# A nanobody against ISPpu13 transposase Orf2

An arginine on one of the target's helices sat among acidic side chains from the nanobody, and it makes a good landmark for this site. The target was ISPpu13 transposase Orf2 from Enterocloster clostridioformis, possibly a single domain of it. Every structure was a model, and computation, not experiment, decided whether a change helped, hurt or preserved binding.

The target: MRGIATPSLVAGIMNAKYVNGMPLARQEREFAGYDLKLSTKTMANWIINCADRYLKRLYDRMKEEFLKSRYIHCDETRLQVIGESEKQGSTQNRMWVYLTDRYSEAPQMVLFDYERTRAGYDPANFLGDQFQGYLTCDSYQAYHGLKDSIIVSGCFTHARRRFDAALTALKKDFTKEQLKETVAYQAMAGIGASAVVYSITETALLNGVKPYLYLTYVLDQLRRMDPFPKPEDLDRLLPWSGELPEELRTKE

The starting nanobody: QVQLQESGGGLVQAGGSLRLSCAASGSSFTFFRMDWDRQAPGKQRELVATIIKNGDADYADSVKGRFTISRDNAKNTVYLQMNSLKPEDTAVYYCNARKARKIGSNDLYWGQGTQVTVSS

Backbone model:
């Protein structure tokens, strides 16, 4: 069994894929040019394991802070699962994006959430019992199952435009991975991990933090924690934390 | 909710053996995948062994030939037989499990860990 690579190597693969748009197949060819045999399957497994075992903790801590926001925006894009019917009663595959308000004094965040659930319930599941604020969303289906305490307002399409490229890339990548795989499970595991990694990299960019250096740092720190880290230990890793090493920040 | 409980840790002399157990409670499902991780003080957590539902197993290179992972699907229990133990095997051993092949949810569950100490 191949162990999970060092934080710097995994962060490099993630940065190339999620920030620079370099698919794993192209990375494999480049590694082969350096006489390093590193398959797309190995790299995909490293990304999935790092997301599930480490980055999800940071993602969940970001979500706790996100749910304290007074004003949020959401939108979604449909993901086609090859060979599945999108007819009544079928499981639906959607990538949702949730944004803090651009002009808020609160920390700026973007969270991607992949759901394979019943249609229209993803925002209710994502928001849970904690959110009590204003939701602006482009999707009519976002209103299903929302609690009465959530105030729904009209859509502001300008907030989404910043992340249209990421949503498009996620959709294309999910389709490409399904065409390569004999079982759609690996494509679905990959898209779930991609939601976690994109949330972290895009939120880092929103906060003036260099994604590669940030990923390297947080992976190293998270791997040194036990599986049950205290919230205050995670708070020091948040992209807006004043405790981040200064070299992670973008220069003026 | 699913709870995982490790047992079988302890102090053992180098060259000795231990058998770790991890039992799941609060679940009516056979887990898709179960893993053993370990973490020495001040070190990064590492994957040691993995076993999937059909019994296929894999191991980190540092433990191949010495450790054997097995599972009892009826009891939702995984075992780690550790032979020829070395001082470098000293760590807290955690089990973890994936309940199903569900994506986009928090389906990875961790036990609280059991201490293994190998004295020279």
């Amino acid at each position: 069994m191949r162990g999970i690579a060092t934080p710097s190597l995994v962060a490099g693969i993630m940065n190339a894929k999620y920030v620079n748009g370099m698919p794993l197949a192209r990375q494999e060819r480049e590694f082969a040019g350096y006489d390093l045999k590193l398959s797309t399957k190995t790299m995909a497994n490293w990304i999935i394991n790092c997301a599930d075992r480490y980055l999800k903790r940071l993602y969940d801590r970001m979500k706790e802070e996100f749910l304290k926001s007074r004003y949020i925006h959401c939108d979604e894009t449909r993901l086609q699962v090859i060979g599945e019917s999108e007819k009544q009663g079928s499981t639906q595959n959607r990538m949702w994006v949730y944004l803090t308000d651009r002009y808020s004094e609160a920390p700026q965040m973007v969270l991607f959430d992949y759901e394979r659930t019943r249609a229209g319930y993803d925002p209710a599941n994502f928001l849970g019992d904690q959110f009590q604020g204003y939701l602006t969303c482009d999707s009519y289906q976002a209103y299903h199952g929302l609690k009465d305490s959530i105030i729904v307002s009209g859509c502001f399409t300008h907030a989404r435009r910043r992340f249209d490229a990421a949503l498009t890339a996620l959709k294309k990548d999910f389709t490409k991975e399904q065409l390569k795989e004999t079982v759609a499970y690996q494509a679905m595991a990959g898209i779930g991990a991609s939601a976690v990694v994109y949330s972290i990299t895009e939120t880092a960019l929103l906060n003036g933090v260099k994604p590669y250096l940030y990923l390297t740092y947080v992976l190293d720190q998270l791997r040194r924690m036990d599986p049950f880290p205290k919230p205050e230990d995670l708070d020091r890793l948040l992209p807006w934390s004043g405790e981040l090493p200064e070299e992670l920040r973008t220069k003026e | 909710q699913v709870q995982l409980q490790e047992s079988g840790g302890g102090l053992v002399q180098a060259g000795g053996s231990l058998r770790l157990s991890c039992a799941a409670s609060g679940s009516s499902f056979t887990f898709f995948r179960m893993d053993w991780d370990r973490q020495a003080p001040g070190k990064q957590r590492e994957l040691v062994a993995t076993i999937i539902k059909n019994g296929d197993a894999d191991y980190a290179d540092s433990v191949k030939g010495r450790f054997t992972i097995s599972r009892d699907n009826a009891k939702n229990t995984v075992y780690l037989q550790m032979n020829s133990l070395k001082p470098e095997d000293t760590a807290v051993y955690y089990c973890n499990a994936r309940k199903a092949r569900k994506i986009g949810s928090n389906d990875l569950y961790w036990g609280q860990g059991t201490q293994v100490t190998v004295s020279s």

Numbering runs sequentially along each chain, not by an antibody scheme. Our landmark, target Arg53, formed salt bridges with binder Asp35 and Asp37, while binder Arg33 lay close with a like charge. The nanobody's framework gripped the target from Asp220 to Phe228, and CDR2 met its N terminus. Each mutant was built on the baseline, the best design so far, and compared with it.

## The helix carrying Asp52 and Arg53

We began with F32I/R98I. Phe32 in CDR1 had grazed target Tyr185, and Arg98 in CDR3 had formed a salt bridge with target Asp52. This mutant came out far behind in the prediction, with no reliable pose. Isoleucine cannot pair with a carboxylate, so the lost bridge was a plausible cause, though Phe32 changed too.

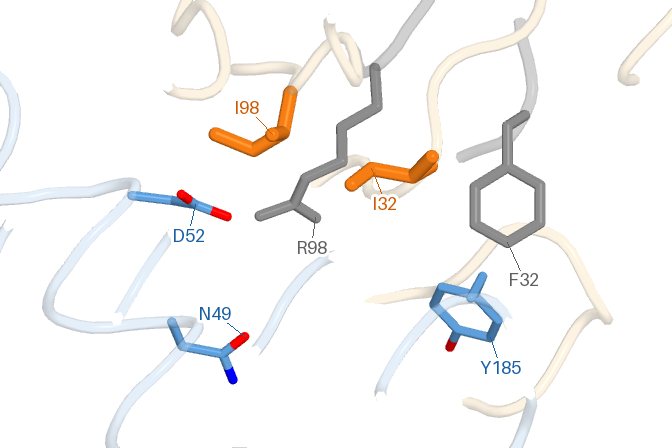
R98I and F32I near target Asn49, Asp52 and Tyr185, with old side chains gray, new ones orange and target residues blue. Throughout, dashed lines are the polar contacts of just the one model drawn; the text follows the consensus of the predictions, so the two can differ.

F32D/D35S changed the same phenylalanine, along with the CDR1 aspartate that bridged to target Arg53. It outperformed the starting design in silico and became the baseline. Asp32 made no lasting contact, Ser35 only brushed Arg53, and binder Arg33 no longer sat close to that arginine. Relief of this repulsion may have outweighed the lost bridge, especially with Asp37 still available, but neither mutation was tested alone.

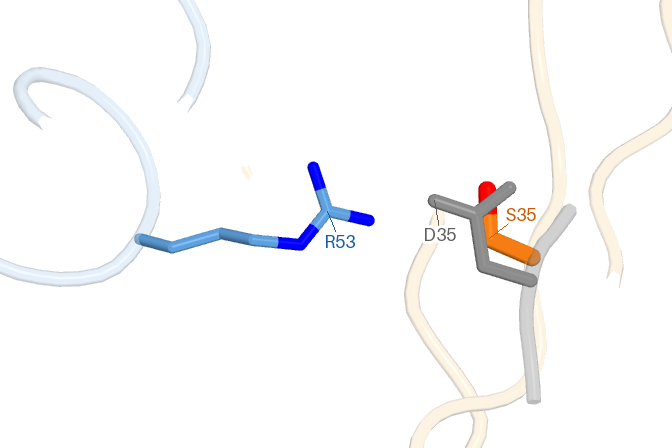
D35S beside target Arg53.

## CDR2 at the target's N terminus, CDR3 along the helix

In T50I/S105K, Thr50 of CDR2 had lightly touched target Met1, while Ser105 of CDR3 had no consistent partner. The pair underperformed badly in silico. No convincing complex emerged, and such sparse original contacts did not explain why.

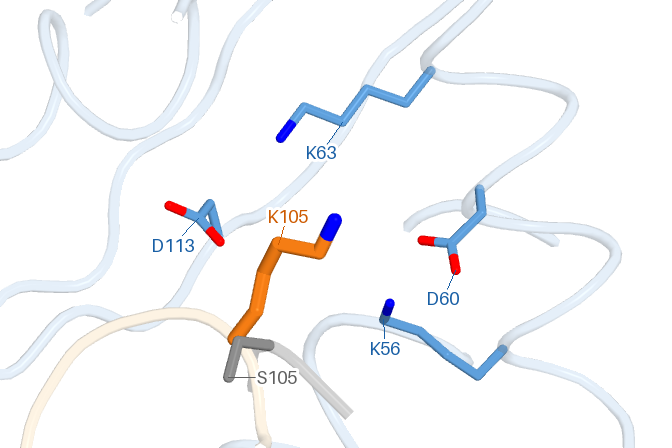
S105K, laid onto the baseline pose, with target Lys56, Asp60, Lys63 and Asp113.

T50N/Y59D replaced two binder residues that each skimmed target Met1 in this baseline. The prediction put it far behind, without a dependable pose. Polar replacements might have suited the greasy methionine poorly, but hydrophobic isoleucine at position 50 had fared no better, leaving the cause open.

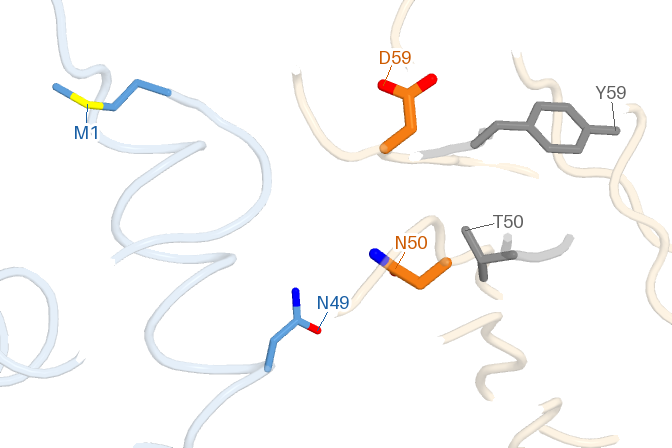
T50N and Y59D with target Met1 and Asn49.

Next came D58M/N106E. Binder Asp58 had packed against target Met1 and hydrogen-bonded to its backbone, and Asn106 had rested on target Lys56. This mutant also fell well behind in the prediction, and its placement was uncertain. Methionine could not reproduce the aspartate's hydrogen bond. Glutamate might seem a natural partner for lysine, but acidic target Asp52 was nearby as well.

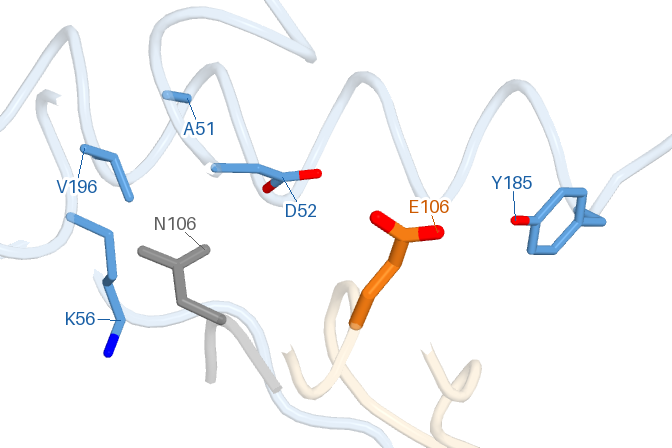
N106E, superimposed on the baseline pose, with target Ala51, Asp52, Lys56, Tyr185 and Val196.

T50D/L108Q altered the threonine beside target Met1 and a CDR3 leucine lying against target Asp52 and Arg53. In silico it underperformed by a wide margin and found no settled pose. Charged side chains have nonpolar stems, and leucine may have covered these better than glutamine could.

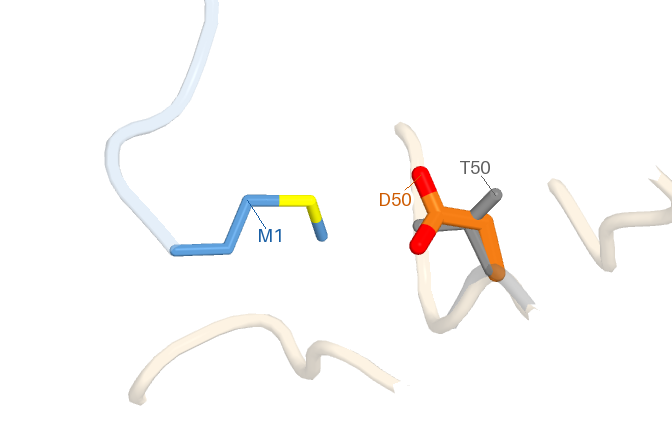
T50D, placed on the baseline pose, beside target Met1.

Y59A/L108T shortened both the tyrosine grazing target Met1 and that leucine on the helix. It came out a long way behind in the prediction. With no trustworthy complex to inspect, we could only suspect that threonine lacked leucine's reach.

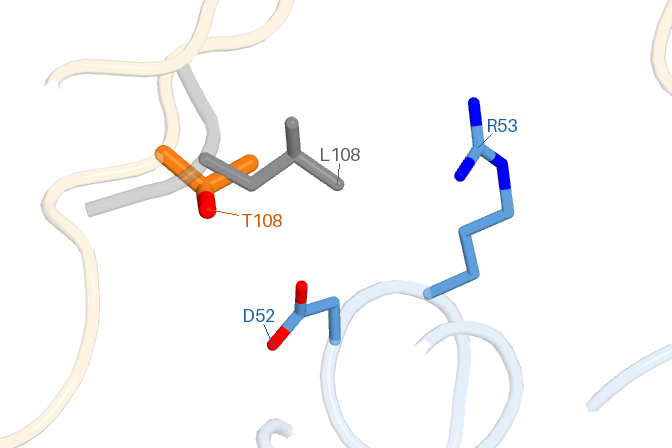
L108T, overlaid on the baseline pose, with target Asp52 and Arg53.

D58G/L108I removed the side chain bonded to target Met1 and exchanged the leucine on Asp52 and Arg53 for its isomer. Again the mutant strongly underperformed in silico, with no clear docking. Isoleucine keeps the hydrophobicity but branches nearer the backbone, so shape may have mattered. Losing Asp58's hydrogen bond could equally have been responsible.

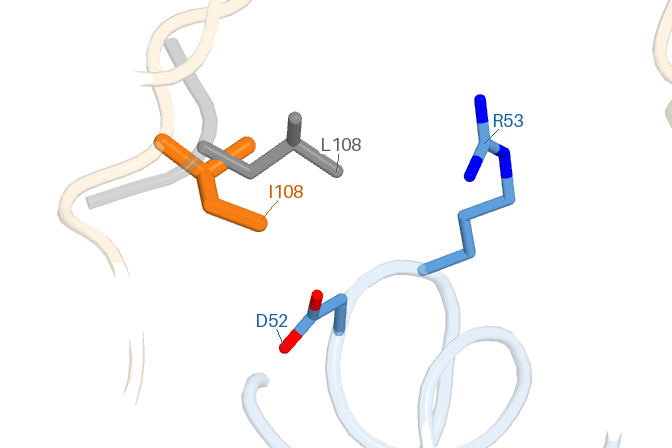
L108I, laid onto the baseline pose, against target Asp52 and Arg53.

## Arg53 and the CDR3 loop

In S35R/S105N, binder Ser35 had just reached target Arg53, and Ser105 had held no steady contact. The prediction left this mutant far behind and gave no credible pose. Arginine at position 35 would put a bulky positive group beside Arg53, a likely liability where aspartate and serine had both been accommodated.

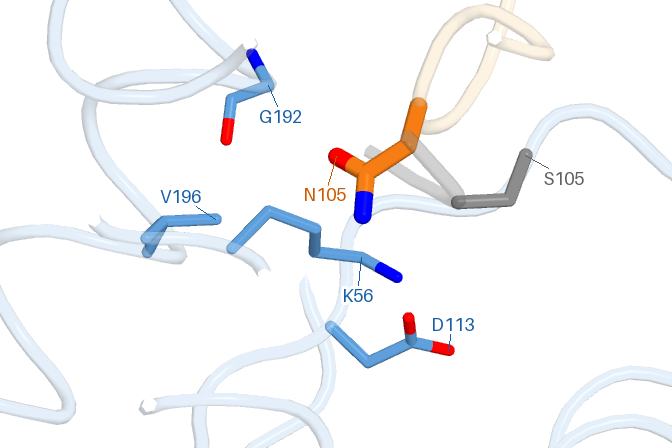
S105N, set on the baseline pose, with target Lys56, Asp113, Gly192 and Val196.

G104P/N106Y changed a binder glycine in glancing contact with target Tyr114 and Gly192, plus the asparagine on target Lys56. It underperformed heavily in silico, and the model could not place it reliably. Proline restricts the backbone and tyrosine needs room, so either might have disturbed the loop.

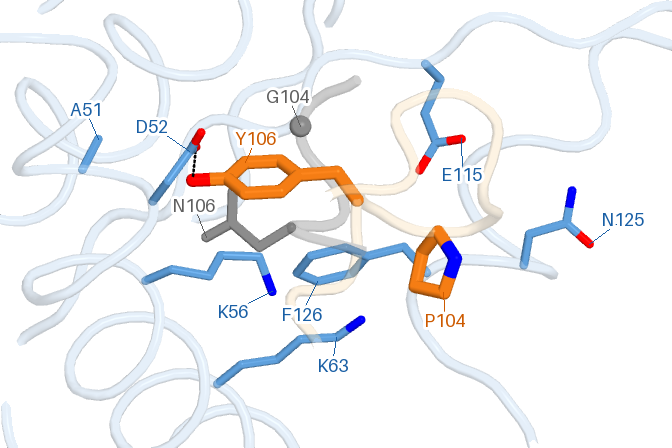
N106Y and G104P with target Ala51, Asp52, Lys56, Lys63, Glu115, Asn125 and Phe126.

N106Y/L108D replaced the binder residues that covered target Lys56, Asp52 and Arg53. This combination came out far behind in the prediction, also lacking a firm pose. Aspartate would give up leucine's packing and approach the like-charged Asp52. Every replacement of Leu108 had belonged to a losing mutant, although always with a second mutation.

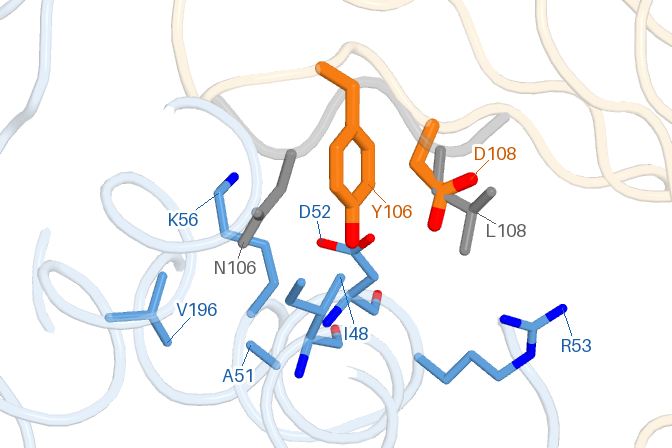
N106Y and L108D, mapped onto the baseline pose, with target Ile48, Ala51, Asp52, Arg53, Lys56 and Val196.

G104S/N106R revisited the glycine near target Tyr114 and Gly192 and the asparagine against Lys56. It lagged far behind the baseline in the prediction, with no well-defined complex. Acidic, aromatic and basic replacements at position 106 were all larger than asparagine, suggesting limited space. Both serine and proline at position 104 would also reduce glycine's backbone freedom.

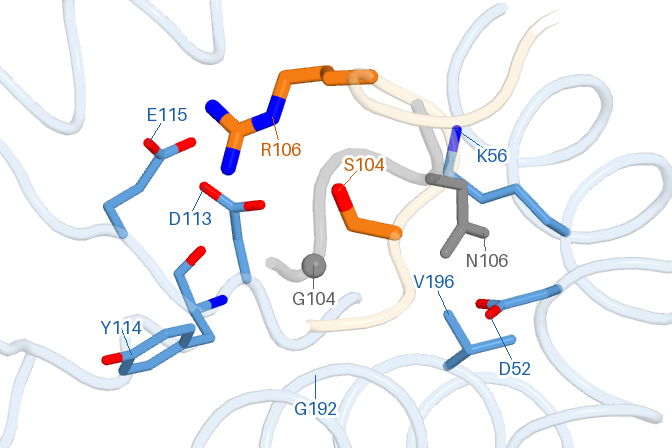
G104S and N106R, laid onto the baseline pose, with target Asp52, Lys56, Asp113, Tyr114, Glu115, Gly192 and Val196.

## Met1 and the base of CDR3

Y59G/K99D changed the binder tyrosine that skimmed target Met1 and a CDR3 lysine with no stable target contact. It outperformed the baseline in silico by a large margin and took its place. Gly59 formed a backbone-to-backbone hydrogen bond with Met1, as Tyr59 had in the starting design, while Asp99 had no regular partner.

Elsewhere, binder Ser35 gained a hydrogen bond to target Arg53, Asp37 packed against that arginine, and Asn106 hydrogen-bonded to target Asp52. Glycine's flexibility may have offered something that alanine and aspartate could not, or the charge reversal at position 99 may have helped CDR3 settle. The credit belonged to the pair.

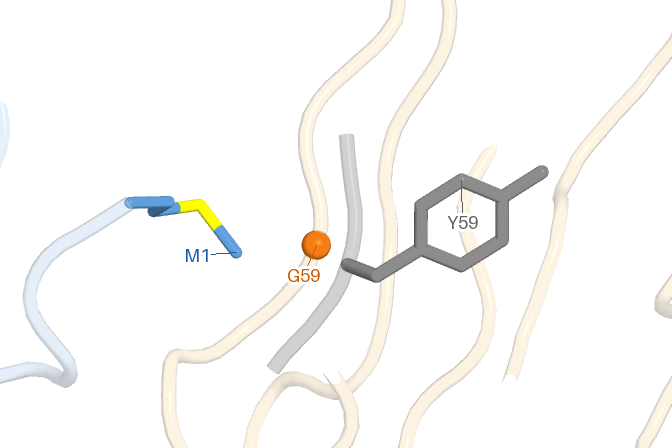
Y59G beside target Met1.

D32L/N96Y replaced binder Asp32, which made no steady contact, and Asn96, which hydrogen-bonded to target Arg53. The mutant came out far behind the new baseline in the prediction, without a reliable pose. A tyrosine ring probably could not preserve the compact polar arrangement around Arg53, though the leucine may have contributed.

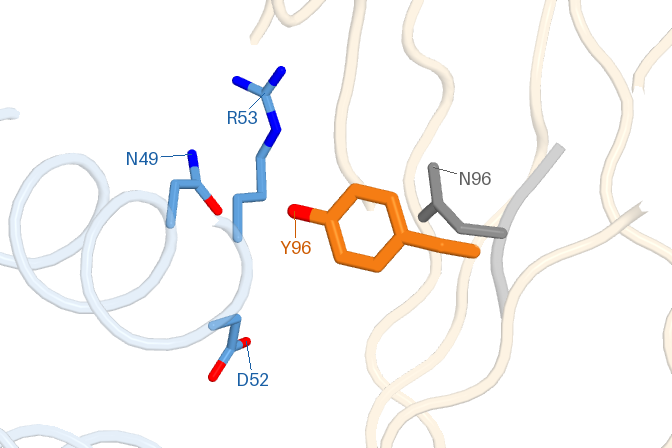
N96Y with target Asn49, Asp52 and Arg53.

## What the target asked of a binder

The best design carried F32D/D35S/Y59G/K99D. It came out far ahead of the start in the prediction, with a confidently modelled interface.

Its sequence: QVQLQESGGGLVQAGGSLRLSCAASGSSFTFDRMSWDRQAPGKQRELVATIIKNGDADGADSVKGRFTISRDNAKNTVYLQMNSLKPEDTAVYYCNARDARKIGSNDLYWGQGTQVTVSS

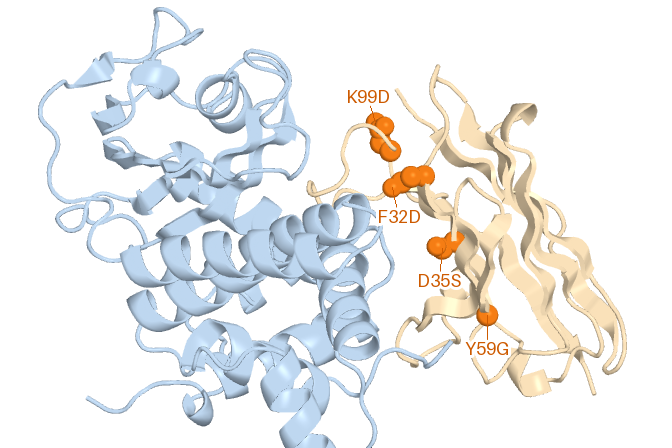
The final complex, with the target pale blue, the binder pale orange and side chains that differ from the start as orange spheres.

The predictions favored small polar and acidic partners for target Arg53: binder Ser35 and Asn96 for hydrogen bonds, and Asp37 for a salt bridge. Beside them, they favored basic Arg98 and compact Asn106 at target Asp52, with Leu108 lying across both target residues. Target Met1 was held by Asp58, the backbones of Gly59 and Asp61, and nonpolar Leu47.

Other contacts were never varied. Framework Gln39, Gln44 and Arg45 hydrogen-bonded mostly to target backbone between Asp220 and Asp226, and aromatic Tyr94 and Trp110 covered target Pro227. In CDR3, Ile103 packed on target Tyr185, Met188 and Ala189, while Asp107 bridged to target Lys56 despite the nearby Asp60.

The predictions argued against positive charge or bulk beside target Arg53, larger residues at binder positions 104 to 106, and replacing Thr50, Asp58, Arg98 or Leu108. Because all mutations came in pairs, each of these cautions remained an inference.